Mutating a nanobody against a Luteimonas DUF2188 domain-containing protein

The target, a DUF2188 domain-containing protein from Luteimonas, or possibly one domain of it: MVRELIEVEASGDGWLVRGEGAALSCATKLQAIEQAHTLASRRYVETGRPTAVRVPVVGGMAVIVGACG

The starting nanobody (VHH): QVQLVESGGGSVQAGGSLRLSCAASGSTKYLVKLGWFRQAPGKEREGVAALNRIFGSTYYANSVKGRFTVSLDNAKNTVYLQMNSLKPEDTALYYCAASERFSFGALEPERYDYWGQGTQVTVSA

Predicted starting complex, target first:
Amino acid sequence: MVRELIEVEASGDGWLVRGEGAALSCATKLQAIEQAHTLASRRYVETGRPTAVRVPVVGGMAVIVGACG
Amino acid sequence: QVQLVESGGGSVQAGGSLRLSCAASGSTKYLVKLGWFRQAPGKEREGVAALNRIFGSTYYANSVKGRFTVSLDNAKNTVYLQMNSLKPEDTALYYCAASERFSFGALEPERYDYWGQGTQVTVSA
């Protein structure tokens, strides 16, 4: 089963939370990670499909830091 | 909107146990965090225990670890606080709180949007 990803990424001097058909700008990485978890939760509740939050780490790789379902 | 109603408070001797309940009603499907807070006279409201309904983690204040357990019955939309080995310093008004937003700092009151009226717990020496 394919897990829907909510992605956090650096964007200009801020951060972007990107999901299925949605994007949200945040001032800090921490705010973006929090908003991504909220969105992942809402998507899981609405659709019943598993979701996860993916966040970049030092070195440019991205890792999953939270999952619903 | 979400309404929270606490019950189960009362008076007990030190060393005793109480179980608090918090029934959530209204538009509860998006609640992510549920927590217990307390306020003793002359003190600031402090976080006691919390859980994340969707991600499954639990959090406890150092002063209650090993003695208190937070749990959730999703079918009843009810969160519980089992309080064992009670001490006089646990005497306080206990509040249930909830939020539809995830945040770090699960025991910080400013992170919660919905609050109950509170239930009194009194522990005699």

The site combines a helical surface, from target L30 to E46, with a strand at target G66, A67 and C68. In the binder's CDR1, K29 and Y30 sit around target V45. In CDR2, I54 and F55 bridge the helical surface and the strand. In CDR3, F102, F104 and R111 gather around target E34, with R111 forming a salt bridge to it.

Residues are numbered sequentially along each chain, without an antibody numbering scheme. The structures are computed rather than measured, so every effect on binding should be read as a prediction.

1. The I54→L mutant is examined for binding, and the prediction is a large loss relative to the starting design. Isoleucine rests against target S41 and C68, whereas with leucine the nanobody cannot be placed reliably. The two side chains differ in branching rather than size, which suggests that shape matters here. The start remains the working design.

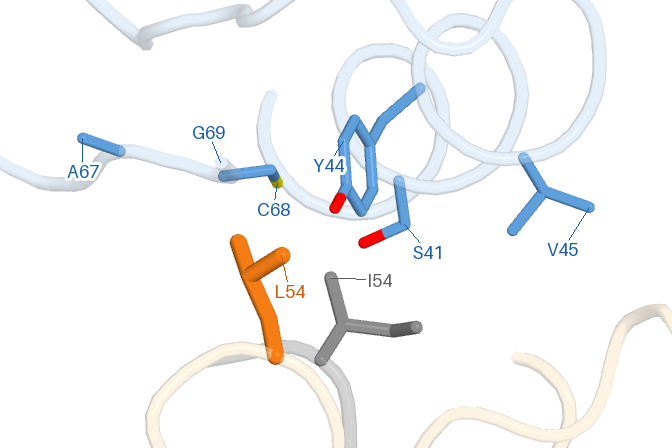
I54→L overlaid on the earlier pose, with the old side chain gray, the new one orange, and target residues including S41, Y44, V45 and C68 blue. Each close-up shows one of several predicted models, with close polar atoms joined by dashes; the text follows the consensus of the predictions, so the two can differ.

2. Against the working design, K29→V loses heavily on predicted affinity. Lysine lies against target V45, and the valine mutant finds no convincing binding mode. A short, branched side chain may lack the reach of lysine, or the charge may be missed. Lysine stays.

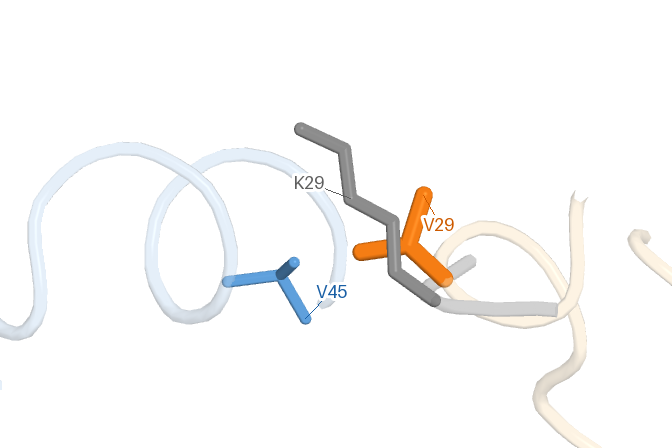
K29→V overlaid on the earlier pose, beside target V45.

3. The predicted effect of F104→I on binding is strongly negative. Phenylalanine covers target L30, I33 and E34 and makes a backbone hydrogen bond to that glutamate. The mutant gives no dependable complex, perhaps because isoleucine cannot span the patch as a flat ring does, and it is dropped.

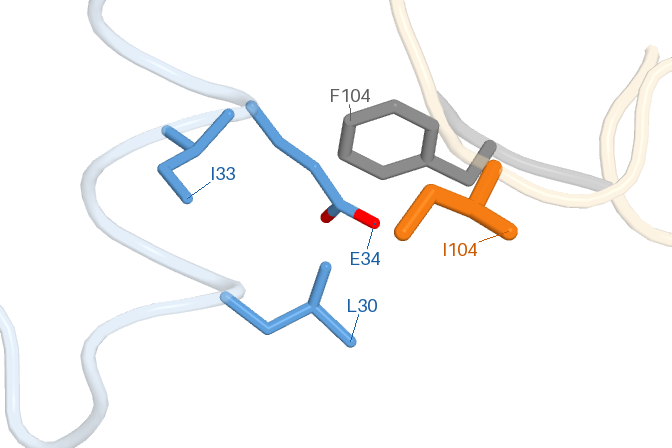
F104→I with target L30, I33 and E34.

4. Versus the working design, the double mutant K33→R, N52→L is predicted to bind better. Neither binder position, 33 in CDR1 or 52 in CDR2, holds a persistent target contact before or after. Elsewhere, binder I54 now reaches target Y44 and binder F55 reaches target S41, suggesting an indirect adjustment of CDR2. The gain cannot be assigned to either mutation alone, and both enter the working design.

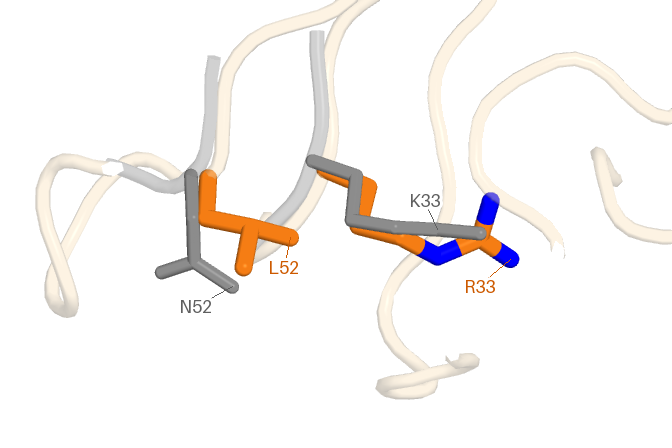
K33→R and N52→L, with no target residue near enough to draw.

5. For S103→T, the computed result is a loss of binding relative to the working design. This CDR3 serine hydrogen-bonds to target E34, while threonine only leans against it. The added methyl group may turn the hydroxyl away from a useful geometry. Serine is retained.

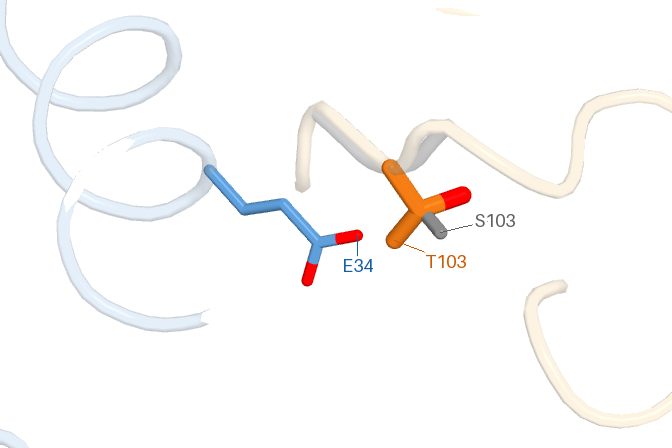
S103→T beside target E34.

6. The double mutant Y30→L, F102→L falls far behind the working design on predicted affinity. Binder Y30 lies across target R42, V45 and E46 and hydrogen-bonds to the last. Binder F102 contacts target E34 and H37, with a backbone hydrogen bond to target T38. Without the two rings no reliable complex emerges, though this pair alone cannot apportion the damage. Neither mutation is kept.

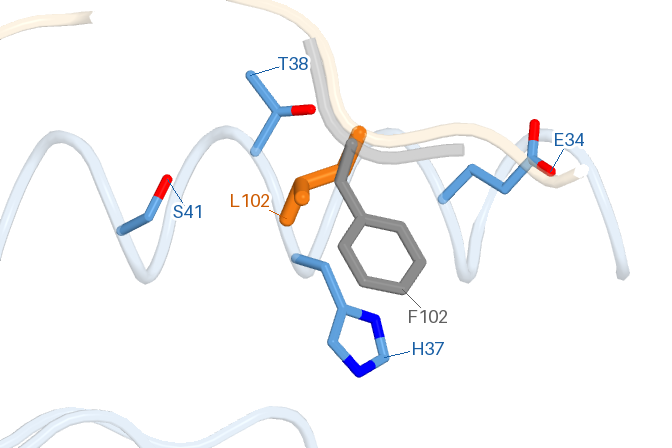
F102→L from the double mutant, overlaid on the earlier pose with target E34, H37, T38 and S41.

7. The joint effect of S103→K and F104→Y on modelled binding is strongly negative. Tyrosine preserves the contacts of phenylalanine, but lysine touches target E34 without the hydrogen bond serine made. Binder R111 also loses its salt bridge to that glutamate, and binder F55 leaves target S41. An extra positive charge near an acid is evidently no guarantee of a useful pairing, and both mutations are discarded.

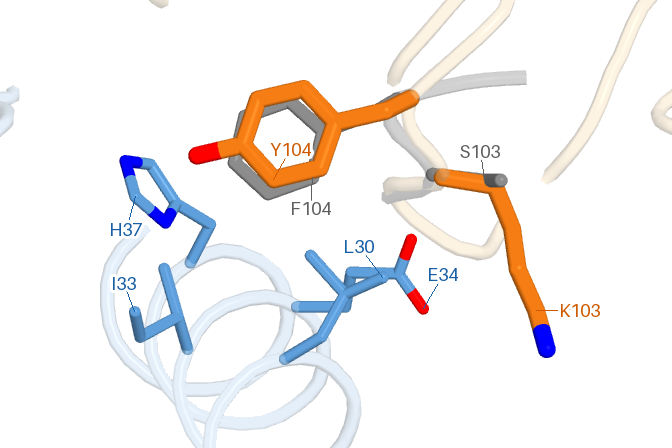
S103→K and F104→Y with target L30, I33, E34 and H37.

8. Compared with the working design, E100→Y is expected to bind far worse. This CDR3 glutamate only grazes target T38 and R42, yet the tyrosine mutant has no well-defined placement. Such light contacts do not explain the loss, although the charge might matter or the ring might disturb the loop. Glutamate stays.

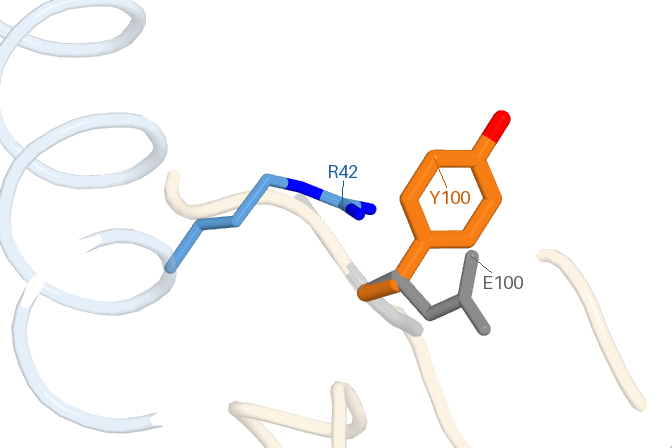
E100→Y overlaid on the earlier pose, near target R42.

9. When F102→L is examined alone, the result is a large predicted loss of binding relative to the working design. The ring lay against target E34 and H37, and with leucine the binding mode is again uncertain. A smaller aliphatic group seems a poor substitute on this surface, so phenylalanine stays. This mutation could account for mutant 6 by itself, leaving the effect of Y30→L unknown.

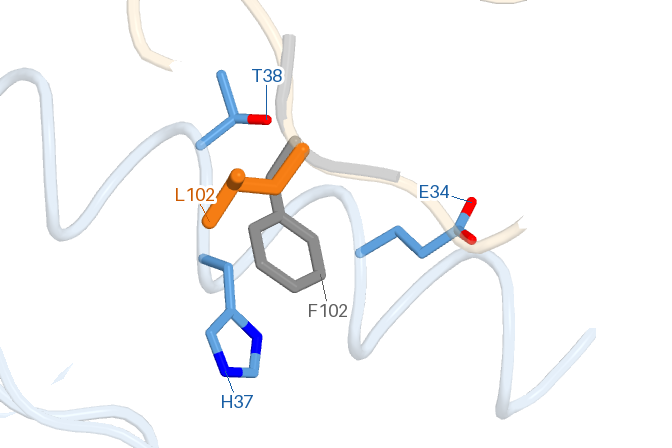
F102→L overlaid on the earlier pose, with target E34, H37 and T38.

10. Against the working design, F104→Y roughly ties on predicted affinity. Either ring covers target L30, I33 and E34, and the backbone hydrogen bond persists, so the hydroxyl appears tolerated but unhelpful. That points to S103→K, alone or in combination, as the trouble in mutant 7. The working design keeps phenylalanine.

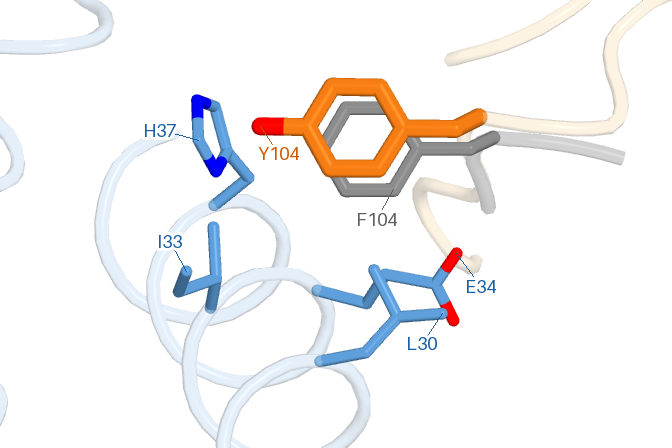
F104→Y with target L30, I33, E34 and H37.

11. The effect of I54→F on predicted binding is positive. Phenylalanine keeps the contacts with target S41, Y44 and C68 and adds target V45, while binder F55 picks up target G66. Given the result with leucine, hydrophobicity alone is an unlikely explanation; a broad ring probably fits better between helix and strand. The mutation joins the working design.

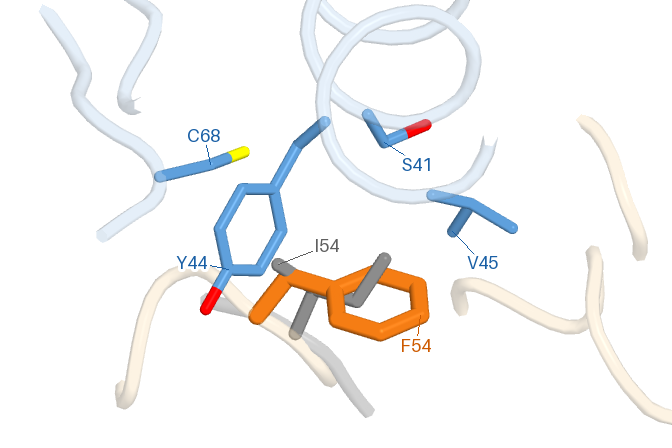
I54→F with target S41, Y44, V45 and C68.

12. Versus the working design, K29→R is predicted to bind about equally well. Arginine rests on target V45 as lysine does. Both offer a long, flexible stem with a positive tip, which may be what valine lacked. With nothing gained, lysine stays.

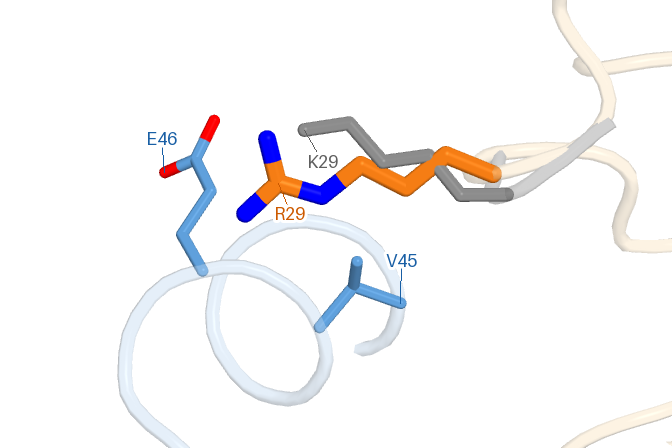
K29→R beside target V45 and E46.

13. F104→I is examined again on the current working design, and the result is a loss in predicted binding. This time the complex is interpretable: isoleucine keeps target L30 and E34 and the backbone hydrogen bond, but no longer touches target I33. That supports the idea that a ring is needed to span the whole patch, and phenylalanine remains.

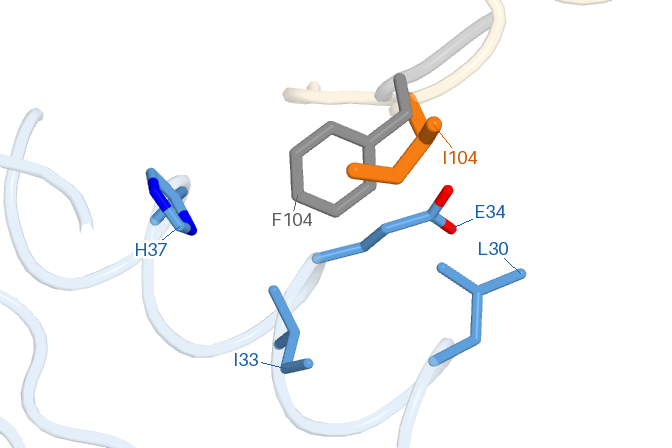
F104→I with target L30, I33, E34 and H37.

14. Against the working design, Y30→D loses by a wide margin on computed affinity. Tyrosine spreads over target R42, V45 and E46, whereas aspartate merely brushes the arginine. A new contact between binder V32 and target S41 does not compensate. Lost surface is the likely cause, perhaps with repulsion from target E46, and the mutation is dropped.

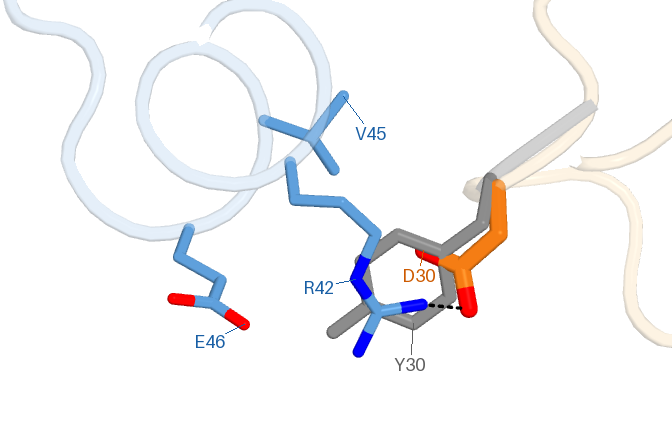
Y30→D with target R42, V45 and E46.

15. The modelled effect of Y30→F on binding is essentially neutral. The hydrogen bond to target E46 disappears, but the ring still lies on target R42, V45 and E46. Together with the aspartate result, this suggests that the ring matters much more than the hydroxyl, whose bond may be worth little in competition with water. Tyrosine is retained.

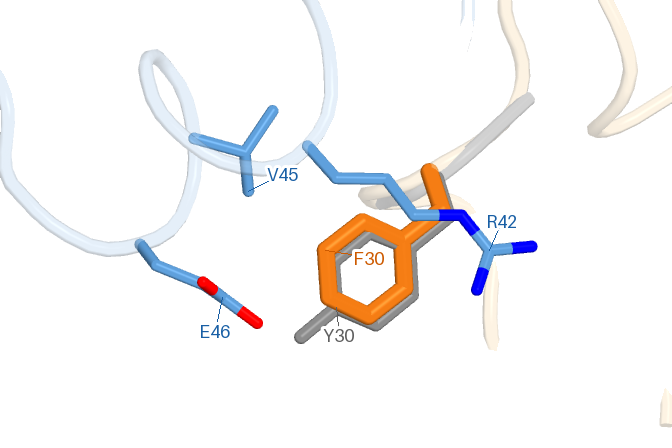
Y30→F with target R42, V45 and E46.

16. Relative to the working design, L52→S is predicted to bind better. Neither residue at this CDR2 position touches the target consistently, so the contacts offer no explanation. A small side chain might suit the conformation of the loop carrying binder F54 and F55, but that is conjecture. Serine is carried forward.

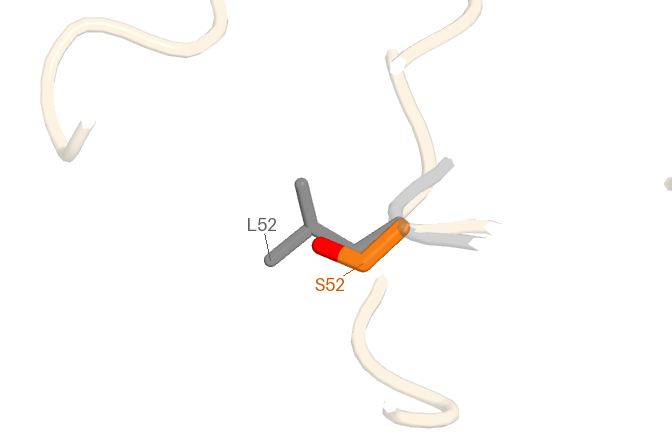
L52→S, with no target residue near enough to draw.

17. For K29→Y, the prediction is a large loss of binding relative to the working design. Locally it looks attractive, since tyrosine keeps the contact with target V45 and adds a hydrogen bond to its backbone. However, binder F55 loses target S41, and the salt bridge from binder R111 to target E34 breaks. Accommodating the rigid ring may shift the whole nanobody, and lysine stays.

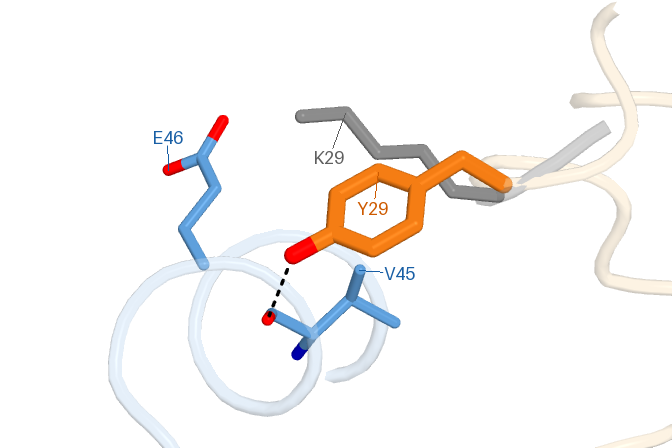
K29→Y beside target V45 and E46.

18. Against the working design, the double mutant F102→R, S103→R loses heavily on predicted affinity. Beforehand, binder F102 lies on target E34 and H37, while binder S103 by now only skims the glutamate. With two arginines, no trustworthy arrangement emerges. Losing the ring and crowding the loop with positive charge could each contribute, but the effects are not separated. Neither mutation is kept.

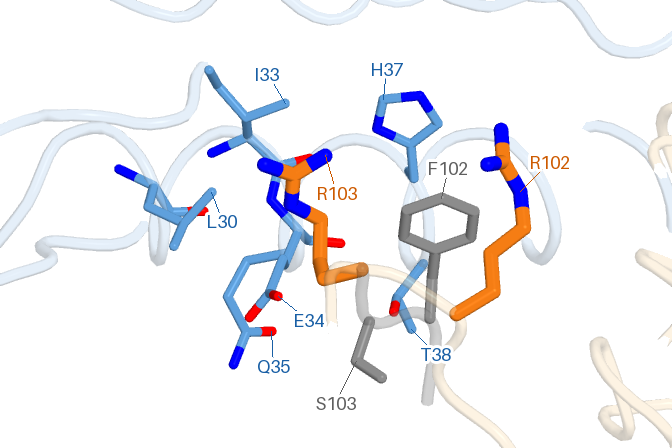
F102→R and S103→R overlaid on the earlier pose, with target residues including E34, H37 and T38.

The best design overall is mutant 16: QVQLVESGGGSVQAGGSLRLSCAASGSTKYLVRLGWFRQAPGKEREGVAALSRFFGSTYYANSVKGRFTVSLDNAKNTVYLQMNSLKPEDTALYYCAASERFSFGALEPERYDYWGQGTQVTVSA

It differs from the start by K33→R, N52→S and I54→F, and it is predicted to bind far better, through a confidently modelled interface.

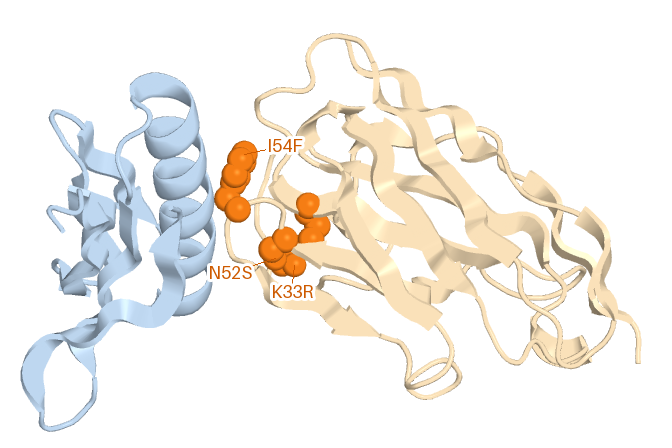
The whole final complex, with the target pale blue, the binder pale orange, and the side chains of K33→R, N52→S and I54→F as orange spheres.

For this target, the predictions favor aromatic side chains spread along the helical surface and onto the strand. Binder position 30 takes tyrosine or phenylalanine over target R42, V45 and E46, and position 104 takes either ring over target L30, I33 and E34. Phenylalanine is preferred at binder 102, against target E34 and H37, and at binder 54, against target S41, Y44, V45 and C68. Binder F55 on the strand and the salt bridge from binder R111 to target E34 complete the core, although neither residue is mutated here.

Around that core, the predictions favor lysine or arginine at binder 29, glutamate at 100, and serine at 52 and 103; arginine at 33 is carried along without a separate test. They argue against replacing the rings with aliphatic or charged residues, against leucine at 54, and against valine or tyrosine at 29. They also disfavor tyrosine at 100 and extra bulk or positive charge at 103, and they suggest that a new local hydrogen bond is a poor trade when established contacts elsewhere are lost.